# Mutating a minibinder against a peptidase C39 domain

The target is a peptidase C39 domain-containing protein from Polyangiaceae.

Target sequence: MYEQAAASARMVRQELAMSCGAACARQLLRDAAIDVPESTIRADAAFDPLDGIDARTLASTLSKMHAEAAVPMTYGGGAVHEEQLGALVHRAPFLALLRMPAGKHWVIVDRIEAGIVHVRDPGGITGDNSGSGMEATMKLGVFLEKWKRAFNGTVYRL

Starting minibinder: QPSLSDLDPNSPAYKKLLEIKMTFPSLTEFTPEQSEEKKRRLAAAAAAAGDDDDDAEYARDDLHVLRLLSMTAEELDREMERTEEEEQQQ

Predicted structure:
């Protein structure tokens, strides 16, 4: 449950029902001025149209595409112990897998300040036809519960 | 998938479909073939977990939503009428 949400050009809209992870990866690459279509990311990551892409595979694809663009950055992926959240925030942005009502969903976490988590979400605002993703906020307690329910799935910079 | 235009705006089916589109937009984006395969995967996941497993509960909720989305407008109307009758009997 988001406290605030608004359409934002800083977040690409996911192209397919389960392509949230690919869209997050696309946006992280775009943040680094690397322009990769979502379809290329899905192909490299062996995207599953029903279940998406896991954290390890997203990390591998991100690292590979940074290397291919000669803008090196290495990502790790997997479950991250809750005690490491401070380190993740220090090296933001990172990707977090959250258990949302519609299923497990990847978002970009940009910062956590004063108990508020700021995310970029590749989903649209309900009823929104803008063609972009959104920037949103949630309380830290809400974030931690949803992250825990998705087994703390994370993609982070090494 | 039923259409809001095929349903009476005052009906429980219309209200339910609108709720689903607002709450579960990603589930509404599957093709019919993808929806059927996802239902199979969710049913298998729910069967493999215990009744009080939170992940099984989420799988059953998603499965229920996908089953509603697989109905015609007439089927959804009948399903919502049946559900109301059952709730009134409690």

Every structure and outcome here was computed by scoring modelled interfaces, and none was measured.

## Round 1: Q34I

The first mutation replaced a polar glutamine in the binder's third helix with a branched, hydrophobic isoleucine. The starting design could not be placed reliably on the target, so Q34 had no contacts that could be trusted.

Q34I ranked worse, and the starting design remained the incumbent. The mutant's placement was just as uncertain, which left no structural basis for explaining the drop.

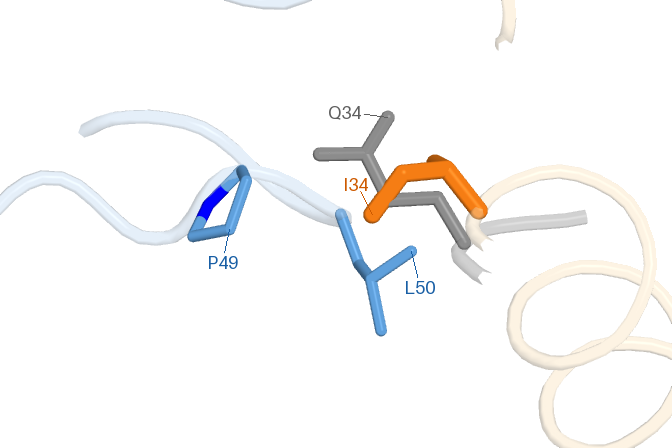
Q34I near target residues P49 and L50, with the old side chain in gray, the new one in orange and the target in blue. Each close-up shows one of several predicted models, with close polar atoms joined by dashes; the text follows the consensus of the predictions, so the two can differ.

## Round 2: Y58D

In the binder's fourth helix, a bulky tyrosine became a small, negatively charged aspartate. Like Q34, Y58 had no dependable contacts in the starting model.

The mutant scored above the starting design and became the incumbent. It also settled into a credible position, with D58 forming salt bridges to the target's R99 and K104 and resting against the latter. These basic residues sit on strands of the target, and a polar partner probably helped the binder find a definite place beside them.

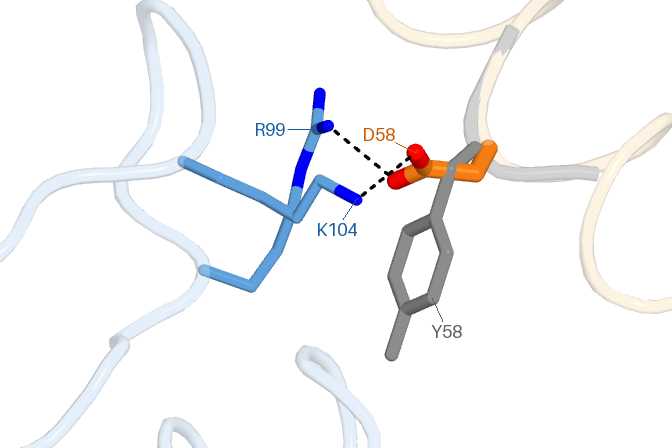
Y58D with target residues R99 and K104, the old binder overlaid on the new pose.

## Round 3: E19D

E19, in the binder's first helix, lay against P101 in a target loop. Aspartate kept its charge while shortening the side chain by one carbon.

The ranking hardly moved, so E19 stayed. D19 still touched P101, suggesting that this contact did not depend on the extra reach of glutamate.

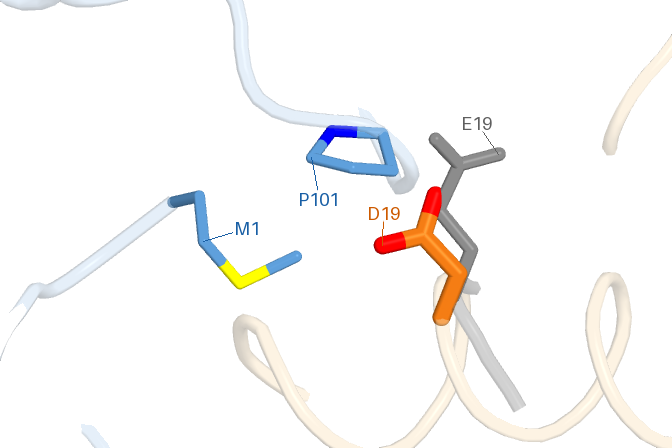
E19D with target residues M1 and P101.

## Round 4: M22H

Further along the first helix, M22 only grazed the target's T126. The mutation exchanged this flexible, hydrophobic side chain for a more polar ring.

M22H scored level with the incumbent and was not kept. H22 found no lasting partner, and the neighbouring binder residue T23 lost its contact with P101. Both contacts seem to have contributed little at this stage.

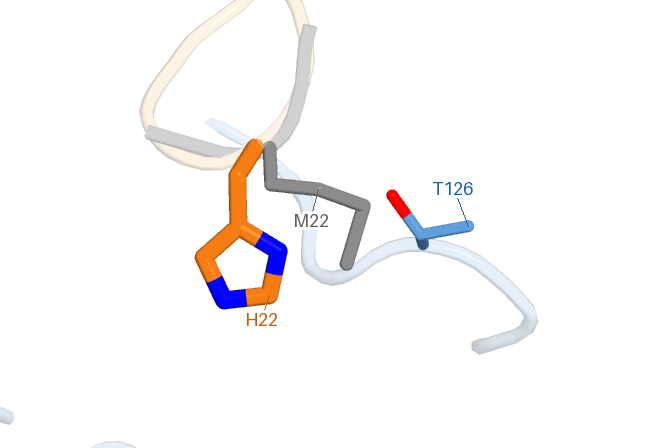
M22H beside target residue T126.

## Round 5: R41K

R41, in the binder's third helix, formed salt bridges with the target's D48 and D51 and leaned on L50 between them. Lysine offered the same positive charge on a shorter side chain.

The swap was predicted to impair binding, and R41 was retained. K41 still paired with D51, but no longer with D48, and the L50 contact disappeared. Arginine's broad, flat guanidinium group can donate hydrogen bonds in several directions, which probably lets it span this acidic loop in a way that lysine's compact amino group cannot.

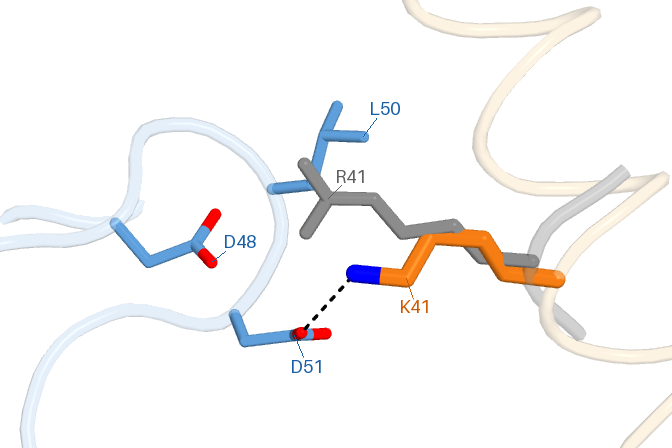
R41K with target residues D48, L50 and D51.

## Round 6: D62N

D62 sat one helical turn beyond D58 and also formed a salt bridge with the target's R99. Asparagine has nearly the same shape, but is neutral and can donate a hydrogen bond.

This design ranked better and took over as the incumbent. N62 hydrogen-bonded to the backbone of the target's P101 and nestled against A102. Proline has no backbone NH, so the available partner is its carbonyl oxygen, which suits an amide and not a carboxylate.

Other contacts shifted too. The binder's D54 gained a salt bridge to R149, and its D55 gained one to R99. Meanwhile, binder residues F24 and D54 came away from M100 and F151, respectively, and D58 lost its salt bridge to K104. The gain may therefore reflect both the new hydrogen bond and the wider rearrangement.

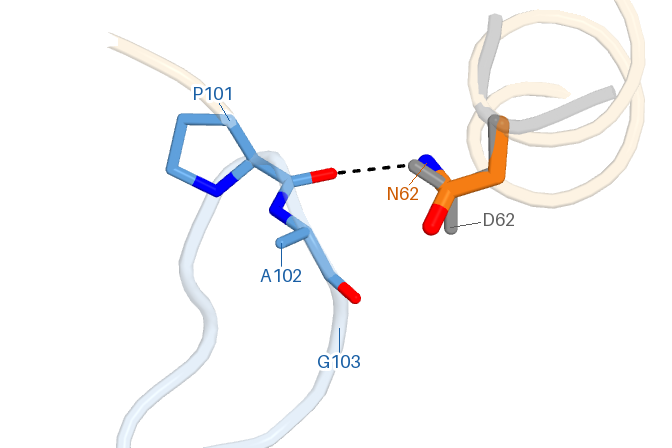
D62N with target residues P101, A102 and G103, the old binder superposed on the new pose.

## Round 7: E29R

This mutation reversed a charge in the binder's second helix, where E29 rested on A17 in a target loop.

E29R was predicted to improve binding and joined Y58D and D62N in the incumbent. R29 kept the A17 contact and added hydrogen bonds to the backbone of the target's Q14 and E15, although it also brought its positive charge near R13. The new bonds could have outweighed that repulsion. Alternatively, the benefit may have come from removing a negative charge near E15 and the loop's carbonyl oxygens.

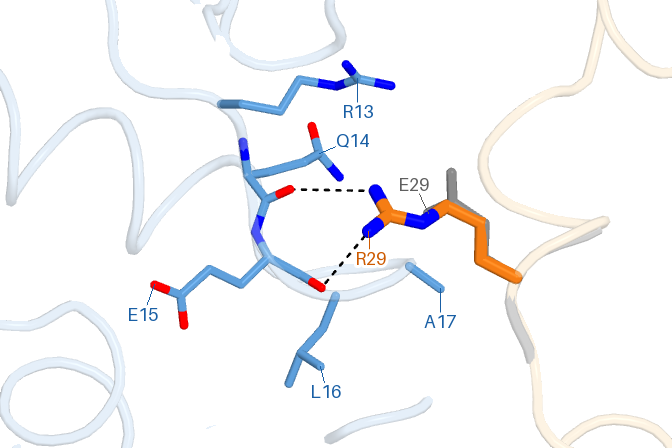
E29R alongside the target loop of R13, Q14, E15, L16 and A17.

## Round 8: R41H

The binder's R41 was still paired with the target's D48 and D51 and in contact with L50. This time it became histidine, which is shorter and mostly uncharged at neutral pH.

The result fell far below the incumbent, and arginine stayed. H41 touched L50 but made no salt bridges. Elsewhere in the binder, Q34 lost contact with L50, while K21 gained a backbone hydrogen bond with the target's T126. Arginine, lysine and histidine thus ranked in order of how well they engaged the aspartates, suggesting that both charge and geometry matter here.

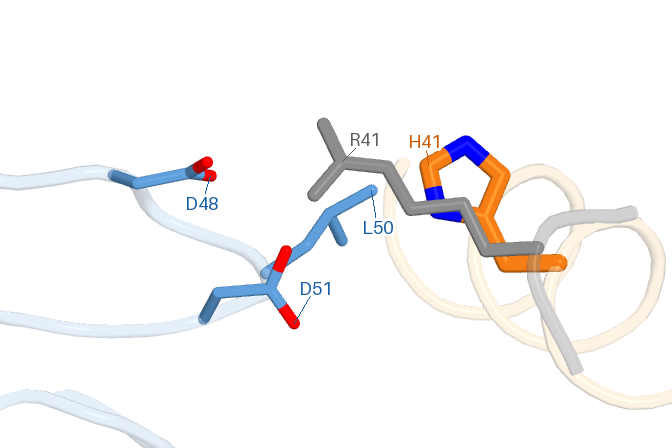
R41H with target residues D48, L50 and D51.

## Round 9: D58Q

By this point the binder's D58 had only its salt bridge to the target's R99. Glutamine removed the charge and lengthened the side chain.

D58Q ranked above the incumbent and replaced it. Q58 hydrogen-bonded to R99 and to the backbone of M100 and P101, while lying against R99 and G103. An amide can both accept and donate hydrogen bonds, so it probably served the arginine and the neighbouring backbone at once. Aspartate had beaten tyrosine, but negative charge was evidently not required at this position.

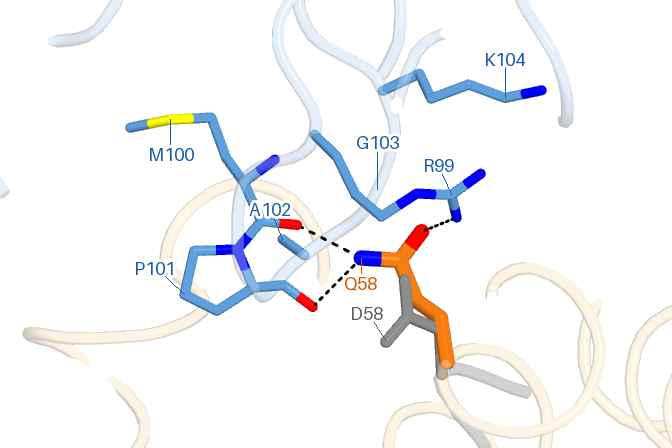
D58Q with the target stretch R99, M100, P101, A102, G103 and K104.

## Round 10: L27V

L27, in the binder's second helix, made a hydrophobic contact with the target's A102. Valine is also hydrophobic, but is shorter and branches closer to the backbone.

The mutant ranked worse, leaving L27 in place. V27 only just reached A102. With so small a side chain on the target, the binder probably has to supply the length, and valine's lower preference for helices may have added to the cost.

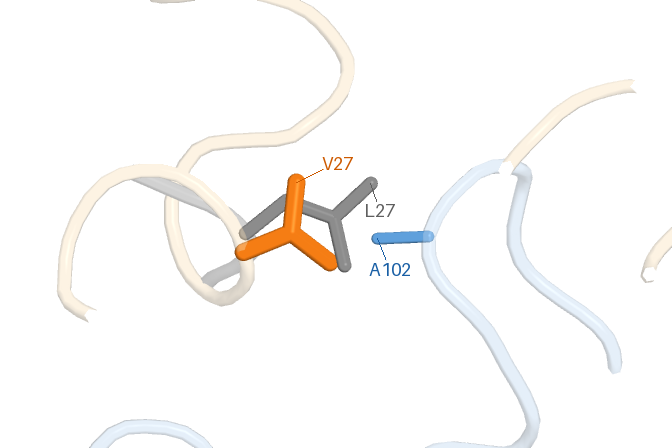
L27V next to target residue A102.

## Round 11: R29M

The binder's R29 hydrogen-bonded to the backbone of the target's Q14 and E15, touched A17 and sat near the like-charged R13. Methionine substituted a long, neutral side chain.

Predicted binding was essentially unchanged, and R29 was kept. M29 gave up the hydrogen bonds, escaped the repulsion and lay against L16 and A17. These effects may have cancelled out. The tie also fits the idea that round 7 gained mainly by removing glutamate.

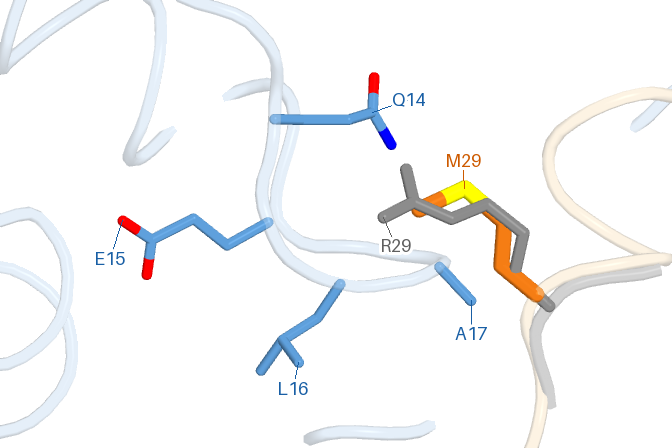
R29M with target residues Q14, E15, L16 and A17.

## Round 12: K38I

K38 sat one turn before R41 in the binder's third helix. It formed a salt bridge with the target's D51, hydrogen-bonded to the backbone of L50 and also lay against that leucine. Isoleucine removed the charged tip and shortened the reach.

K38I scored far below the incumbent and was discarded. The model could no longer place the binder with any certainty. Since isoleucine cannot reproduce lysine's polar bonds, those bonds were probably an anchor for the whole interface.

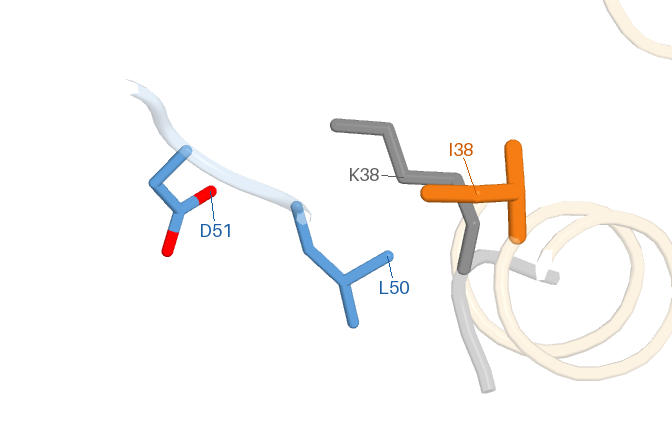
K38I with target residues L50 and D51.

## Round 13: M22R

In the current incumbent, the binder's M22 rested against the target's T126. Arginine introduced a longer, positively charged side chain there.

The two designs ranked about equally, so M22 remained. R22 merely brushed T126, and the binder's R29 was no longer close to the target's R13. With methionine, histidine and arginine performing alike, position 22 appeared to be a tolerant edge of the interface.

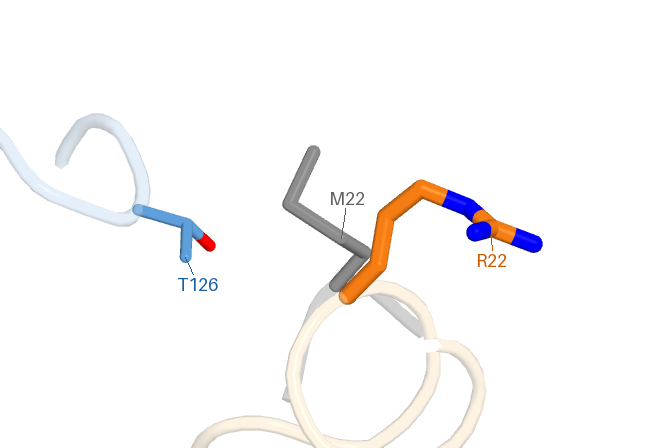
M22R beside target residue T126.

## Round 14: N62A

The binder's N62 hydrogen-bonded to the backbone of the target's P101 and touched A102. Alanine trimmed it to a methyl group.

A large loss of binding was predicted, and N62 was retained. A62 made no persistent contact with the target, and the binder's Q58 also lost its hydrogen bond to P101. This suggests that asparagine both held the loop and helped position its neighbour. It also argues that round 6 did more than remove a charge, because alanine is neutral too.

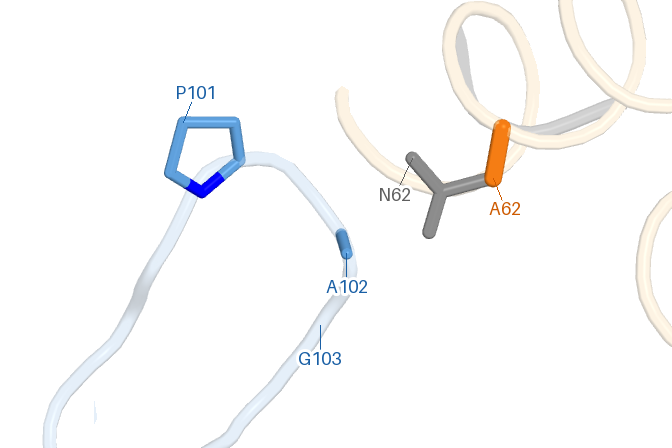
N62A with target residues P101, A102 and G103.

## Round 15: S26Y

S26, a small residue in the binder's second helix, sat against the target's A17. Tyrosine put a large aromatic ring in its place.

S26Y ranked below the incumbent and was not adopted. Y26 left A17, reached the target's Q14, A102, H105 and G123, and hydrogen-bonded to H105. These added contacts do not explain the decline, though the ring may have been awkward to accommodate.

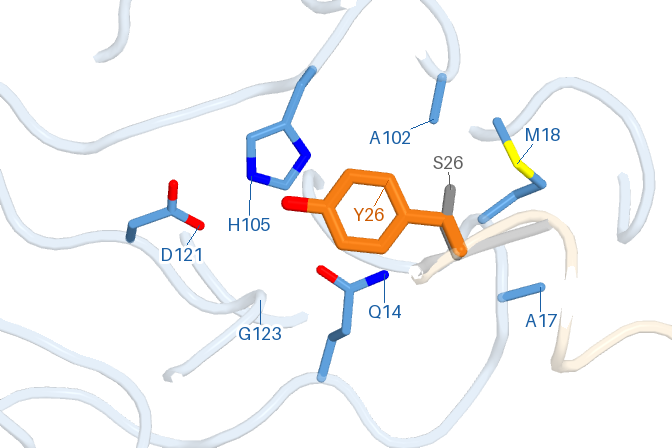
S26Y among target residues Q14, A17, M18, A102, H105, D121 and G123.

## What the target wants

The best design overall was the incumbent from round 9, carrying E29R+Y58Q+D62N relative to the start. It ranked far better than the starting design, and its interface was predicted with confidence.

Final minibinder: QPSLSDLDPNSPAYKKLLEIKMTFPSLTRFTPEQSEEKKRRLAAAAAAAGDDDDDAEQARDNLHVLRLLSMTAEELDREMERTEEEEQQQ

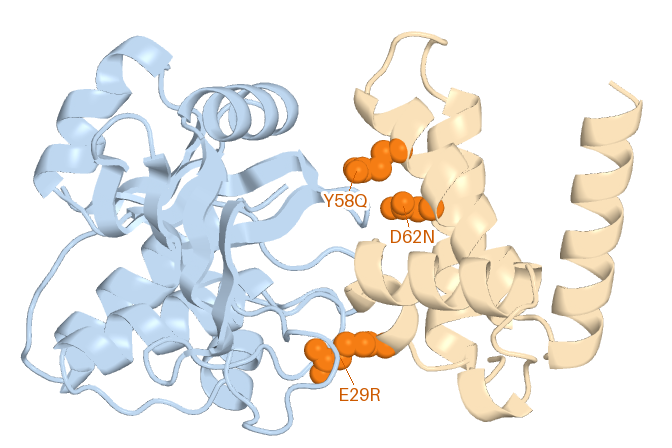
The final complex, with the target in pale blue, the binder in pale orange and the side chains that differ from the start as orange spheres.

At the target's D48–D51 loop, the predictions favored long, positively charged side chains: lysine at binder position 38 and arginine at 41. Binder residues F30, Q34 and E37 also surrounded the target's L50.

Along the target's R99–K104 stretch, they favored amides able to hydrogen-bond to the backbone, with glutamine at binder position 58 and asparagine at 62. Leucine at 27 reached A102 better than valine did. The binder's D55 paired with R99 and K104, and its F24 covered P101 and A102, although neither was tested by mutation.

Near the target's A17, binder position 29 did equally well with arginine or methionine, and position 26 preferred serine to tyrosine. Positions 19 and 22 tolerated the substitutions tried.

The predictions argued most strongly against removing the charge at binder position 38 or 41, or cutting the amide at 62 back to alanine. They also disfavored lysine at 41, acidic residues at 29, and aspartate in place of either amide.